# Sequential redesign of a minibinder against a PA2169 family four-helix-bundle protein

The target was a PA2169 family four-helix-bundle protein from Flavobacteriales bacterium; the sequence used may be one domain of it.

Target sequence: MMNREQQIEQLQVLLDRSYDSYQGYSKAAENVEEKALKLFLFNVSLERKDNSMALSQIITDLGGTPDDSGTLKGAAHRTWFDLKSMMMTNTEEVIIEECLRGEEKLVEDYMSVLKEADFPKNIENMLARQLGTVQSRVKKLETLAELETA

Starting binder: DDDDDDDDREERKEKLRERIKPIVRKNEDLIDEYIEVAQKIFGPDLTRKEALDYAVELILEYVINNSDPDESLDELEEKAKEFLKRIGEIFKDD

Computed backbone of the complex, before any changes:
């Protein structure tokens, strides 16, 4: 069973990855030209920012301090989106595939936290809702990836 | 659910869209930061009106995805107003 500090650490991991996802989708949206895809990526970035804000509030409610995270320190090398690689030589197909890879990692992180942590029910429900939205976007990205390879 | 008629779902979505449009237009000032970011992402050719239309669609999708089938259009409209305010807050940390 996790204690309060371990719960906060797990939530901080999700906060950091959600915020990284927000920045990655925002950059991806800037770098695609097709308007429908650009709008989709932009809207996902907003959802991830909203998730990060909700996670920050949860950490605060538990008595933690979410704002000194190594948001930049802990992600010295951003693995979700290799933003430099994505921007320099990438087609929309590659951008979609990198988004899909990042989202699948985020799904794994949410599942791991929900499996290992013993949160109050209201927090557990909020995390499950966030996971559901991430899983919905994975399905959409899979469809987009199939269209790019056909 | 139980293979309900798709026309009923689309009609309900359209009715909600028509309620969201005036809400966004009356409250544009609450989402100025969204508009600025959208113009950065889509480029200088994106008009304010186009950005507002994108905001309407964003709010519509949010409300549909976060609602029960039993909720009235009035209840969904209230969710739309709340999310409009959250859009404005999303970018204040930047």
């Amino acid at each position: 069973m996790m204690n309060r500090e371990q719960q906060i650490e797990q939530l901080q991991v999700l906060l950091d990855r959600s915020y990284d996802s927000y920045q990655g989708y925002s950059k991806a949206a800037e770098n695609v030209e097709e308007k429908a895809l650009k709008l989709f990526l932009f809207n996902v970035s907003l959802e991830r920012k909203d998730n990060s804000m909700a996670l920050s509030q949860i950490i605060t409610d538990l008595g933690g301090t979410p704002d000194d995270s190594g948001t930049l320190k802990g992600a010295a090398h951003r693995t979700w989106f290799d933003l430099k690689s994505m921007m320099m030589t990438n087609t929309e197909e590659v951008i979609i595939e990198e988004c899909l890879r990042g989202e699948e990692k985020l799904v794994e992180d949410y599942m791991s936290v929900l499996k290992e942590a013993d949160f109050p029910k209201n927090i557990e429900n909020m995390l499950a809702r966030q996971l559901g939205t991430v899983q919905s976007r994975v399905k959409k990205l899979e469809t987009l990836a199939e269209l790019e390879t056909a | 659910d139980d293979d309900d008629d798709d026309d009923d779902r689309e009609e309900r979505k359209e009715k909600l869209r028509e309620r969201i449009k005036p809400i966004v237009r009356k409250n544009e000032d609450l989402i100025d930061e969204y508009i600025e970011v959208a113009q950065k992402i889509f480029g200088p050719d994106l008009t304010r009106k186009e950005a507002l239309d994108y905001a309407v669609e964003l709010i519509l999708e949010y409300v549909i995805n976060n609602s029960d089938p039993d909720e009235s259009l009035d209840e969904l409209e209230e969710k739309a107003k709340e999310f409009l305010k959250r859009i404005g807050e999303i970018f204040k940390d930047d």

All structures and binding outcomes described here were computed from modelled complexes of target and binder; none was measured.

## Phe91→Met

The first round replaced Phe91, in the binder's helix 3, with methionine. Against the target, the Phe91→Met variant was predicted to perform far better than the parent sequence, and it was carried forward. Both side chains packed on target Leu46, so the direct contact hardly changed. Elsewhere, binder Glu61 gained a salt bridge to target Arg137, and the side chain of binder Arg86 hydrogen-bonded to the backbone of target Asp50. These added polar contacts may account for part of the gain.

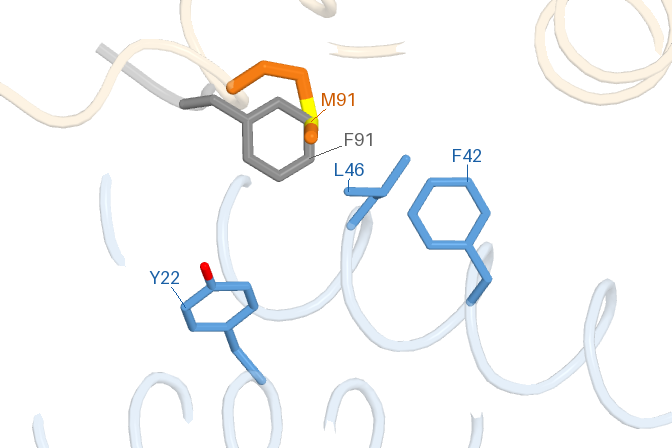
Close-up of Phe91→Met, with the old side chain in gray, the new one in orange and target residues Tyr22, Phe42 and Leu46 in blue. Throughout, dashed lines are the polar contacts of just the one model drawn; the text goes by what most predictions agree on, which may be fewer bonds.

## Ile41→Phe + Leu58→Phe

This round placed phenylalanine at position 41 in helix 1 and position 58 in helix 2. The double variant's affinity for the target was estimated to be higher than that of the parent sequence, which it replaced. Ile41 had packed on target Ala29 and Phe42, with a backbone hydrogen bond to Lys38. Phe41 lost that bond but reached target Glu30. Phe58 kept Leu58's contact with target Asn43 and added Leu46, while binder Tyr34 gained a hydrogen bond to Asn43. The larger aromatic surfaces probably helped, though the round could not separate the two swaps.

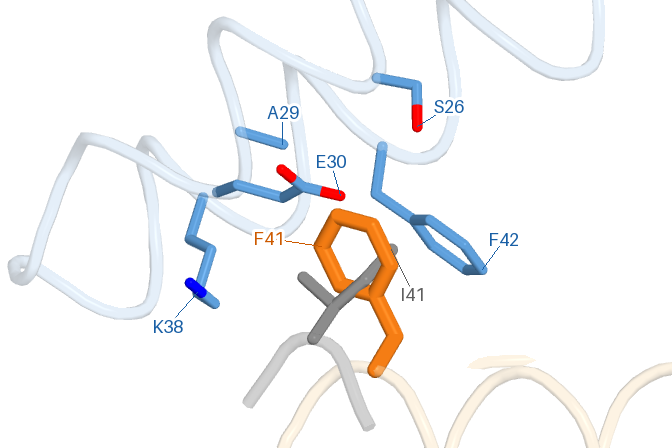
Close-up of Ile41→Phe, with target residues Ser26, Ala29, Glu30, Lys38 and Phe42.

## Tyr34→Leu + Phe58→His

Here Tyr34 in helix 1 became leucine and Phe58 in helix 2 became histidine. Taken together, these swaps were predicted to bind the target far less tightly than the parent sequence, which was retained. Tyr34 had packed on target Phe42 and Leu46 and hydrogen-bonded to Asn43; Phe58 had packed on Asn43 and Leu46. The variant's modelled placement was too uncertain for its new contacts to be read. Leucine cannot replace the tyrosine's hydrogen bond, and histidine is more polar than phenylalanine, so either swap may have contributed.

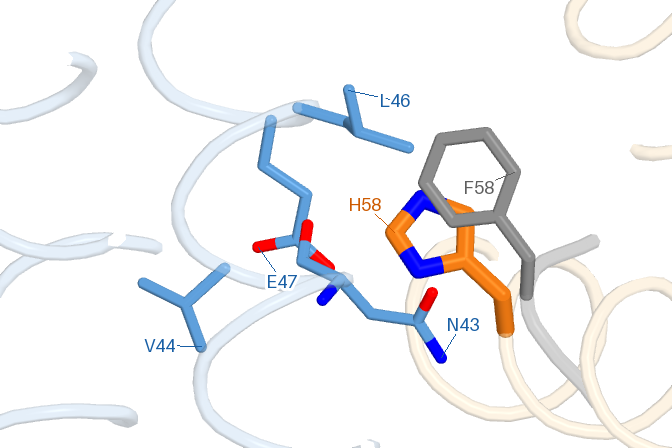
Close-up of Phe58→His, laid onto the earlier design's pose, with target residues Asn43, Val44, Leu46 and Glu47.

## Ala38→Met + Tyr54→Ala

This round enlarged position 38 in helix 1 and truncated position 54 in helix 2. Introduced into the binder, the pair gave a predicted affinity that was essentially conserved, and the parent sequence stayed in place. Ala38 had made only marginal contact with target Phe42, whereas Met38 packed on both Leu39 and Phe42. Tyr54 had packed on target Leu39; Ala54 instead made a backbone hydrogen bond to Asn43. The methionine's added hydrophobic surface may have offset the lost tyrosine ring.

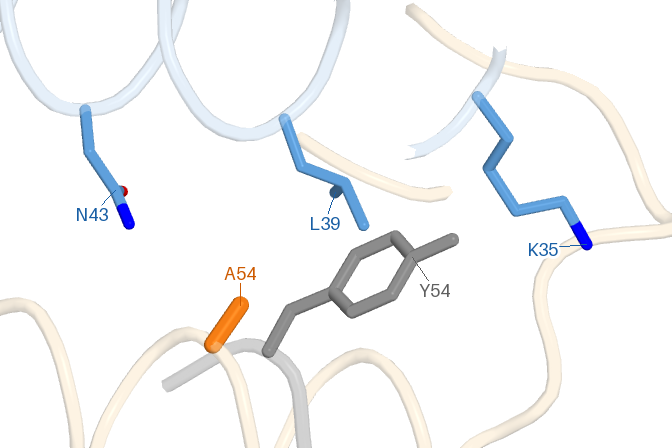
Close-up of Tyr54→Ala, with target residues Lys35, Leu39 and Asn43.

## Phe58→Ile

A single swap in helix 2 put isoleucine in place of Phe58. The binding call for Phe58→Ile against the target was a large predicted loss, so the parent sequence was kept. Phe58 had packed on target Asn43 and Leu46. Ile58 touched these and also Leu39 and Phe42, so a longer contact list did not bring a better prediction. Meanwhile, binder Tyr34 lost its hydrogen bond to Asn43 and its packing on Leu46. The loss of the aromatic ring at position 58 is a plausible cause.

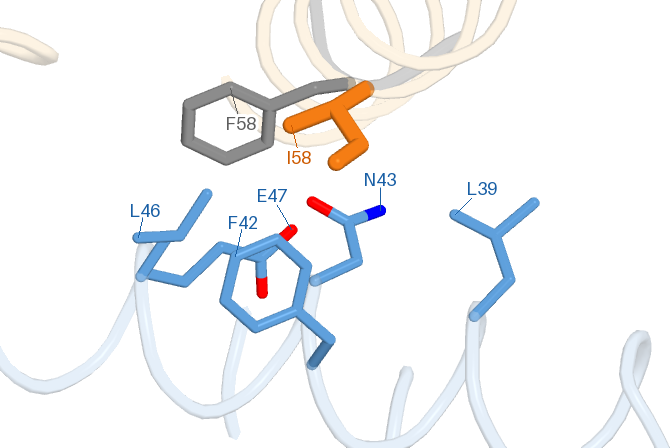
Close-up of Phe58→Ile, with target residues Leu39, Phe42, Asn43, Leu46 and Glu47.

## Glu57→Leu + Arg86→Leu

Two charged residues, Glu57 in helix 2 and Arg86 in helix 3, were both changed to leucine. Against the target, this variant was predicted to perform far worse than the parent sequence, which remained unchanged. Glu57 had no lasting contact with the target. Arg86 had packed on target Asp50, formed a salt bridge with it and hydrogen-bonded to its backbone. The variant's pose was not reliable enough to show what replaced these contacts. Leucine cannot pair with Asp50's charge, a likely but unisolated contributor.

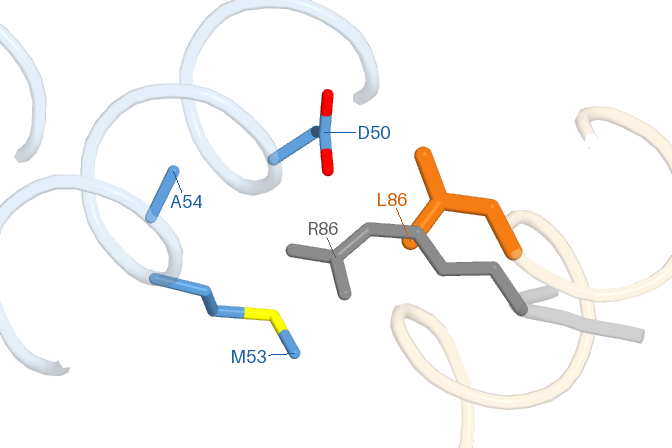
Close-up of Arg86→Leu, with target residues Asp50, Met53 and Ala54.

## Tyr34→Gly + Phe41→Leu

In helix 1, Tyr34 was cut back to glycine and Phe41 was changed to leucine. The variant's affinity for the target was estimated to be far lower than that of the parent sequence, which was not replaced. Gly34 kept none of the tyrosine's contacts with target Phe42, Leu46 and Asn43. Leu41 still packed on Ala29 and Phe42, exchanging Glu30 for Lys38. The modelled pose also shifted. Removing the whole tyrosine side chain probably mattered, although the paired swap leaves this unproven.

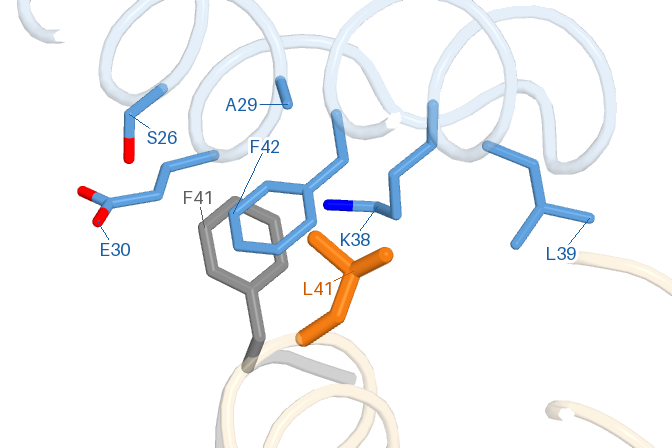
Close-up of Phe41→Leu, with target residues Ser26, Ala29, Glu30, Lys38, Leu39 and Phe42.

## Glu61→Asp

This swap in helix 2 shortened an acidic side chain while keeping its charge. Taken alone, the Glu61→Asp variant was predicted to bind the target about as tightly as the parent sequence, which was retained. Glu61 had only grazed target Arg137, whereas Asp61 formed a salt bridge with it. Binder Arg86, however, lost its hydrogen bond to the backbone of target Asp50. The gain and the loss may have balanced.

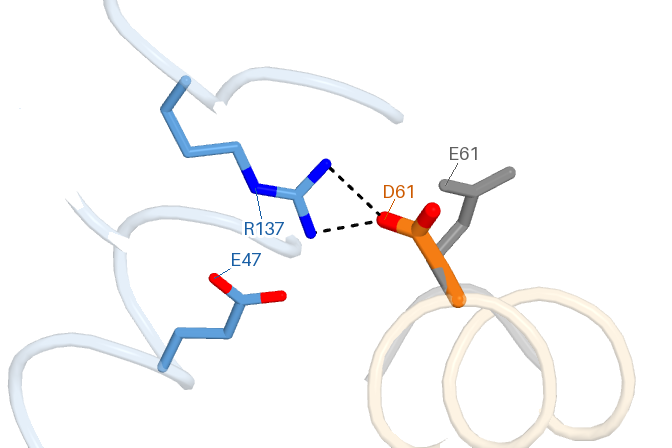
Close-up of Glu61→Asp, with target residues Glu47 and Arg137.

## Phe41→Leu + Phe58→Met

Both phenylalanines, in helices 1 and 2, were exchanged for flexible aliphatic side chains. Introduced into the binder, the pair gave a predicted affinity that was severely compromised, and the parent sequence stood. Leu41 kept the contacts with target Glu30 and Phe42 but lost Ala29. Met58 touched the same residues as Phe58, Asn43 and Leu46. With contacts so similar, the loss of aromatic character is a reasonable inference, but the round does not show which position mattered more.

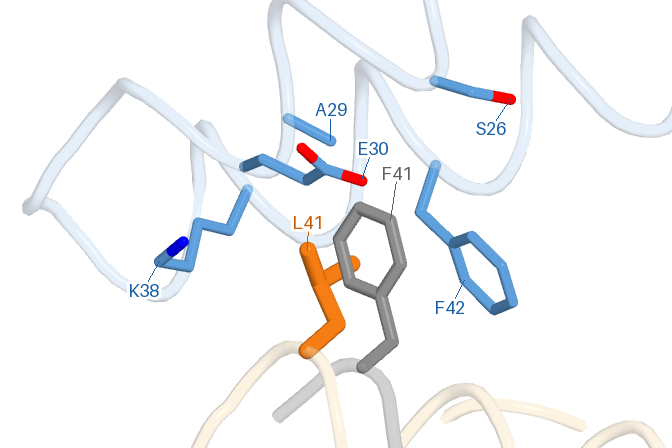
Close-up of Phe41→Leu, with target residues Ser26, Ala29, Glu30, Lys38 and Phe42.

## Tyr54→Trp + Arg86→Ile

Tyr54 in helix 2 was enlarged to tryptophan, and Arg86 in helix 3 became isoleucine. The binding call for this pair against the target was a large predicted loss, leaving the parent sequence in force. Tyr54 had packed on target Leu39, and Arg86 had held Asp50 through charge and hydrogen bonding. The new side chains could not be placed dependably. Isoleucine's lack of charge would remove the salt bridge, but the tryptophan may also have contributed.

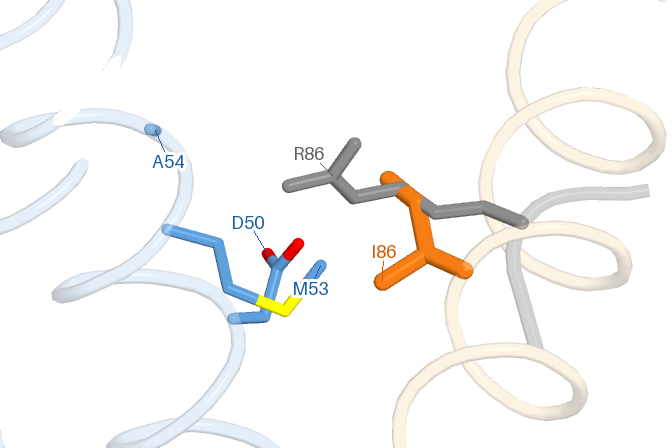
Close-up of Arg86→Ile, with target residues Asp50, Met53 and Ala54.

## Phe41→Thr + Asn65→His

This round put threonine at position 41 in helix 1 and histidine at position 65 in helix 2. Against the target, the variant was predicted to perform on par with the parent sequence, which was kept. Thr41 still packed on target Ala29 and Phe42, losing Glu30 but gaining a backbone hydrogen bond to Lys38. Asn65 had lightly touched Glu47, Thr133, Ser136 and Arg137; His65 grazed only the last two. The new backbone bond may have compensated for the smaller side chain at 41.

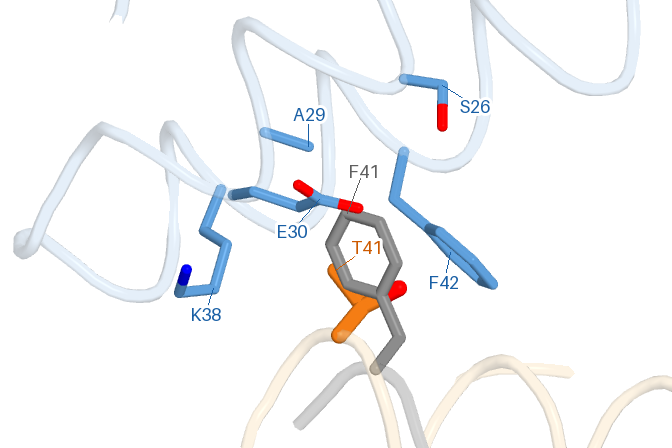
Close-up of Phe41→Thr, with target residues Ser26, Ala29, Glu30, Lys38 and Phe42.

## Tyr34→Trp + Arg86→Ser

Tyr34 in helix 1 became tryptophan, and Arg86 in helix 3 became serine. The variant's affinity for the target was estimated to be far lower than that of the parent sequence, which was retained. Tyr34 had contacted target Phe42, Leu46 and Asn43, and Arg86 had paired with Asp50. No trustworthy placement emerged for either replacement. Serine is uncharged and cannot restore the salt bridge, though the effect of tryptophan remains unseparated from it.

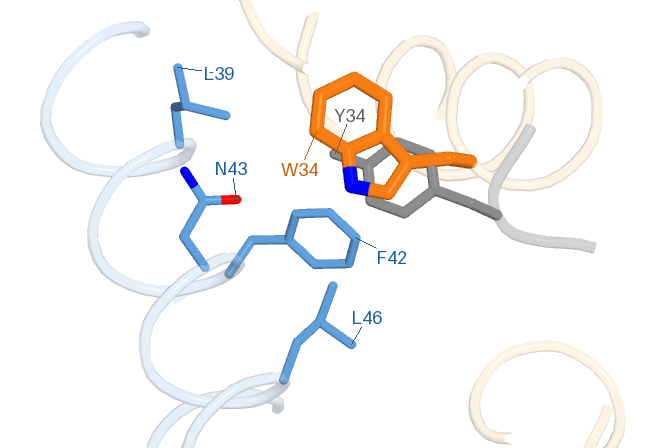
Close-up of Tyr34→Trp, with target residues Leu39, Phe42, Asn43 and Leu46.

## Tyr62→Lys

One helix 2 residue, Tyr62, was swapped for lysine. Taken alone, the Tyr62→Lys variant was predicted to bind the target about as tightly as the parent sequence, which stayed as it was. Tyr62 had hydrogen-bonded to target Asp50; Lys62 formed a salt bridge with the same residue. Retaining a polar partner for Asp50 may explain the tolerance. Binder Lys79 also came near target Arg129, a pairing of like charges.

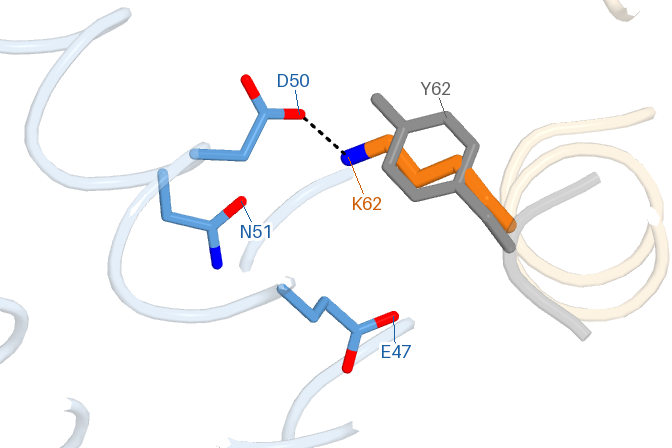
Close-up of Tyr62→Lys, with target residues Glu47, Asp50 and Asn51.

## Lys81→Glu + Glu89→Lys

Two charges in helix 3 were reversed, leaving the net charge unchanged. Introduced into the binder, the pair gave a predicted affinity that was improved, and this variant became the parent sequence. Neither new side chain made a lasting target contact; Glu89 had only brushed Met53. Elsewhere, binder Tyr34 gained packing on target Leu39 and Asn43, and Phe41 moved onto Leu39 while giving up Ala29 and Glu30. These mixed changes do not clearly explain the gain.

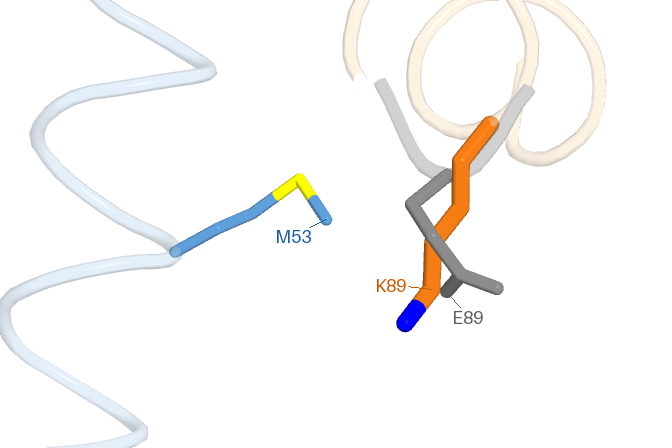
Close-up of Glu89→Lys, with target residue Met53.

## Val37→Glu + Ile90→Val

Val37 in helix 1 became glutamate, and Ile90 in helix 3 became valine. The binding call for this pair against the target was a predicted loss, and the parent sequence was kept. Both Val37 and Glu37 packed on target Phe42. Val90 retained Ile90's contacts with Lys49, Asp50 and Met53, adding Leu46 and a backbone hydrogen bond to Lys49. A charged group against the hydrophobic Phe42 is one possible cause.

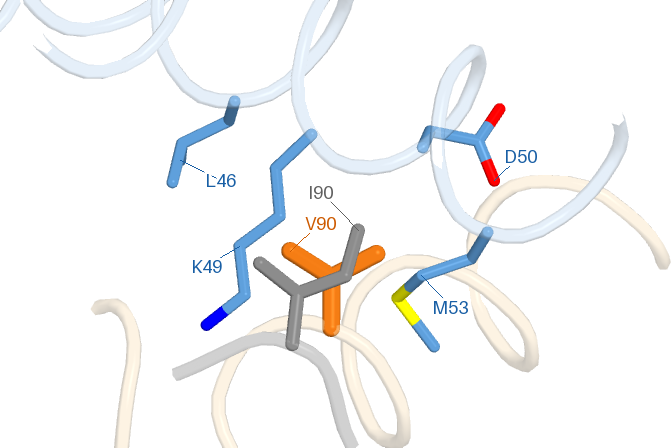
Close-up of Ile90→Val, with target residues Leu46, Lys49, Asp50 and Met53.

## Asp3→Glu + Ile90→Val

The valine swap at position 90 was tried again, now with Asp3→Glu in a terminal loop. Against the target, the variant was predicted to perform on par with the parent sequence, which did not change. Position 3 had no lasting target contact before or after. Val90 again added Leu46 and the backbone hydrogen bond to Lys49. The result suggests that valine is tolerated here, pointing towards Glu37 as the likelier problem in the preceding round.

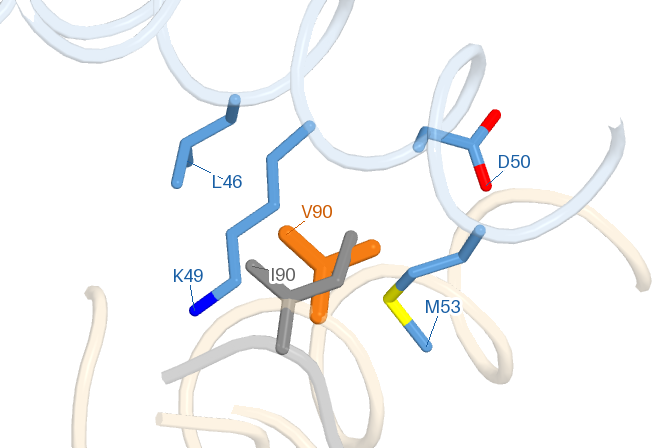
Close-up of Ile90→Val, with target residues Leu46, Lys49, Asp50 and Met53.

## Glu71→Asp

This swap shortened an acidic side chain in a binder loop. The variant's affinity for the target was estimated to be lower than that of the parent sequence, which was retained. Neither residue had a lasting target contact. Binder Tyr34 lost its packing on target Leu39, but the same loss accompanied the neutral result with Asp3→Glu + Ile90→Val. The contacts therefore leave the decline unexplained.

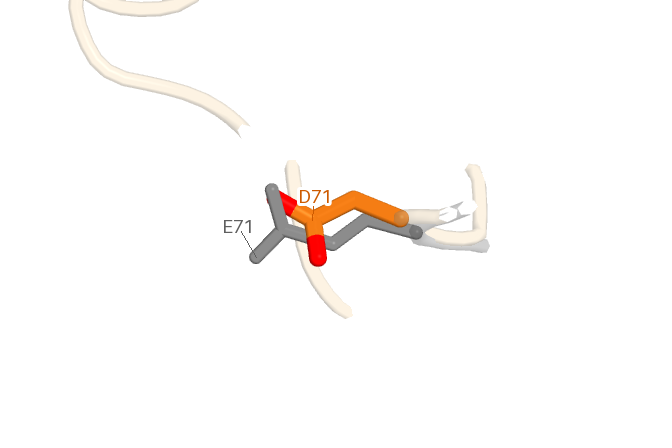
Close-up of Glu71→Asp, with the old binder laid onto the new pose and no target residue close enough to be drawn.

## Phe41→Ile + Phe58→Leu

These swaps returned positions 41 and 58 to the residues of the starting binder. Taken together, they were predicted to bind the target far less tightly than the parent sequence, which remained in place. Ile41 kept target Lys38 and Phe42 but lost Leu39; Leu58 kept Asn43 but lost Leu46 and Glu47. Binder Tyr34 also lost packing on Leu39 and Asn43. Reduced aromatic surface is the likeliest reason, with the two contributions still unseparated.

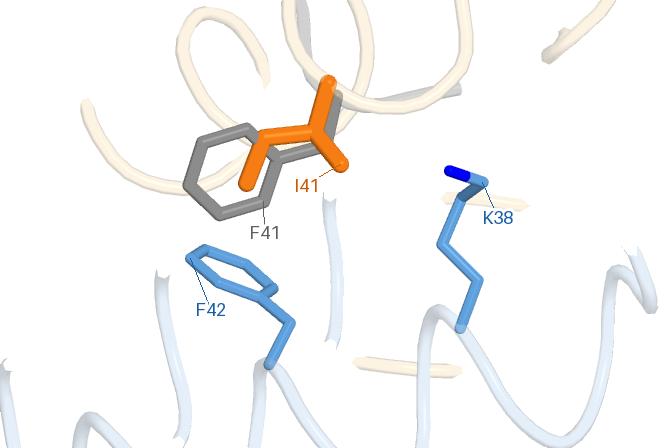
Close-up of Phe41→Ile, with the old binder laid onto the new pose and target residues Lys38 and Phe42.

## The resulting design

The best design overall was the parent sequence carrying Phe91→Met, Ile41→Phe, Leu58→Phe, Lys81→Glu and Glu89→Lys. It was predicted to bind far better than the starting binder.

Final binder: DDDDDDDDREERKEKLRERIKPIVRKNEDLIDEYIEVAQKFFGPDLTRKEALDYAVEFILEYVINNSDPDESLDELEEKAEEFLKRIGKIMKDD

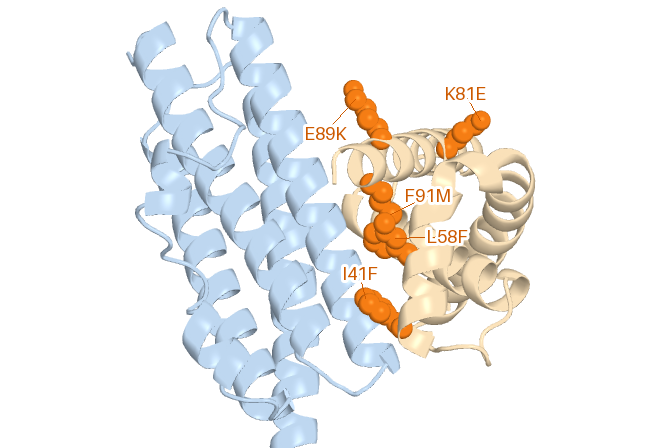
The whole final complex, with the target in pale blue, the binder in pale orange and the side chains that differ from the start shown as orange spheres.

## What this target wants from a binder

The predictions favored an aromatic and hydrophobic surface against target Leu39, Phe42, Asn43 and Leu46. The clearest requirement was phenylalanine at binder position 58: isoleucine alone was far worse, and histidine, methionine and leucine fared badly in pairs. Tyrosine suited position 34, where leucine, glycine and tryptophan all accompanied large losses, although never in isolation. Position 41 was more permissive, since threonine was tolerated alongside Asn65→His.

At the edge of this surface, the predictions favored a positive charge facing target Asp50. Every uncharged replacement of Arg86 coincided with a large loss, but always beside another swap. Position 62 accepted tyrosine or lysine, and position 61 accepted either acid near target Arg137. Methionine was favored over phenylalanine at 91, while isoleucine and valine both appeared acceptable at 90.

The features to avoid were aliphatic replacements at 58, loss of charge at 86 and, more tentatively, an acid at 37 against target Phe42. Residues outside the contact surface also deserved care: the charge reversal at 81 and 89 helped as a pair, and Glu71→Asp hurt, without a clear explanation from the contacts.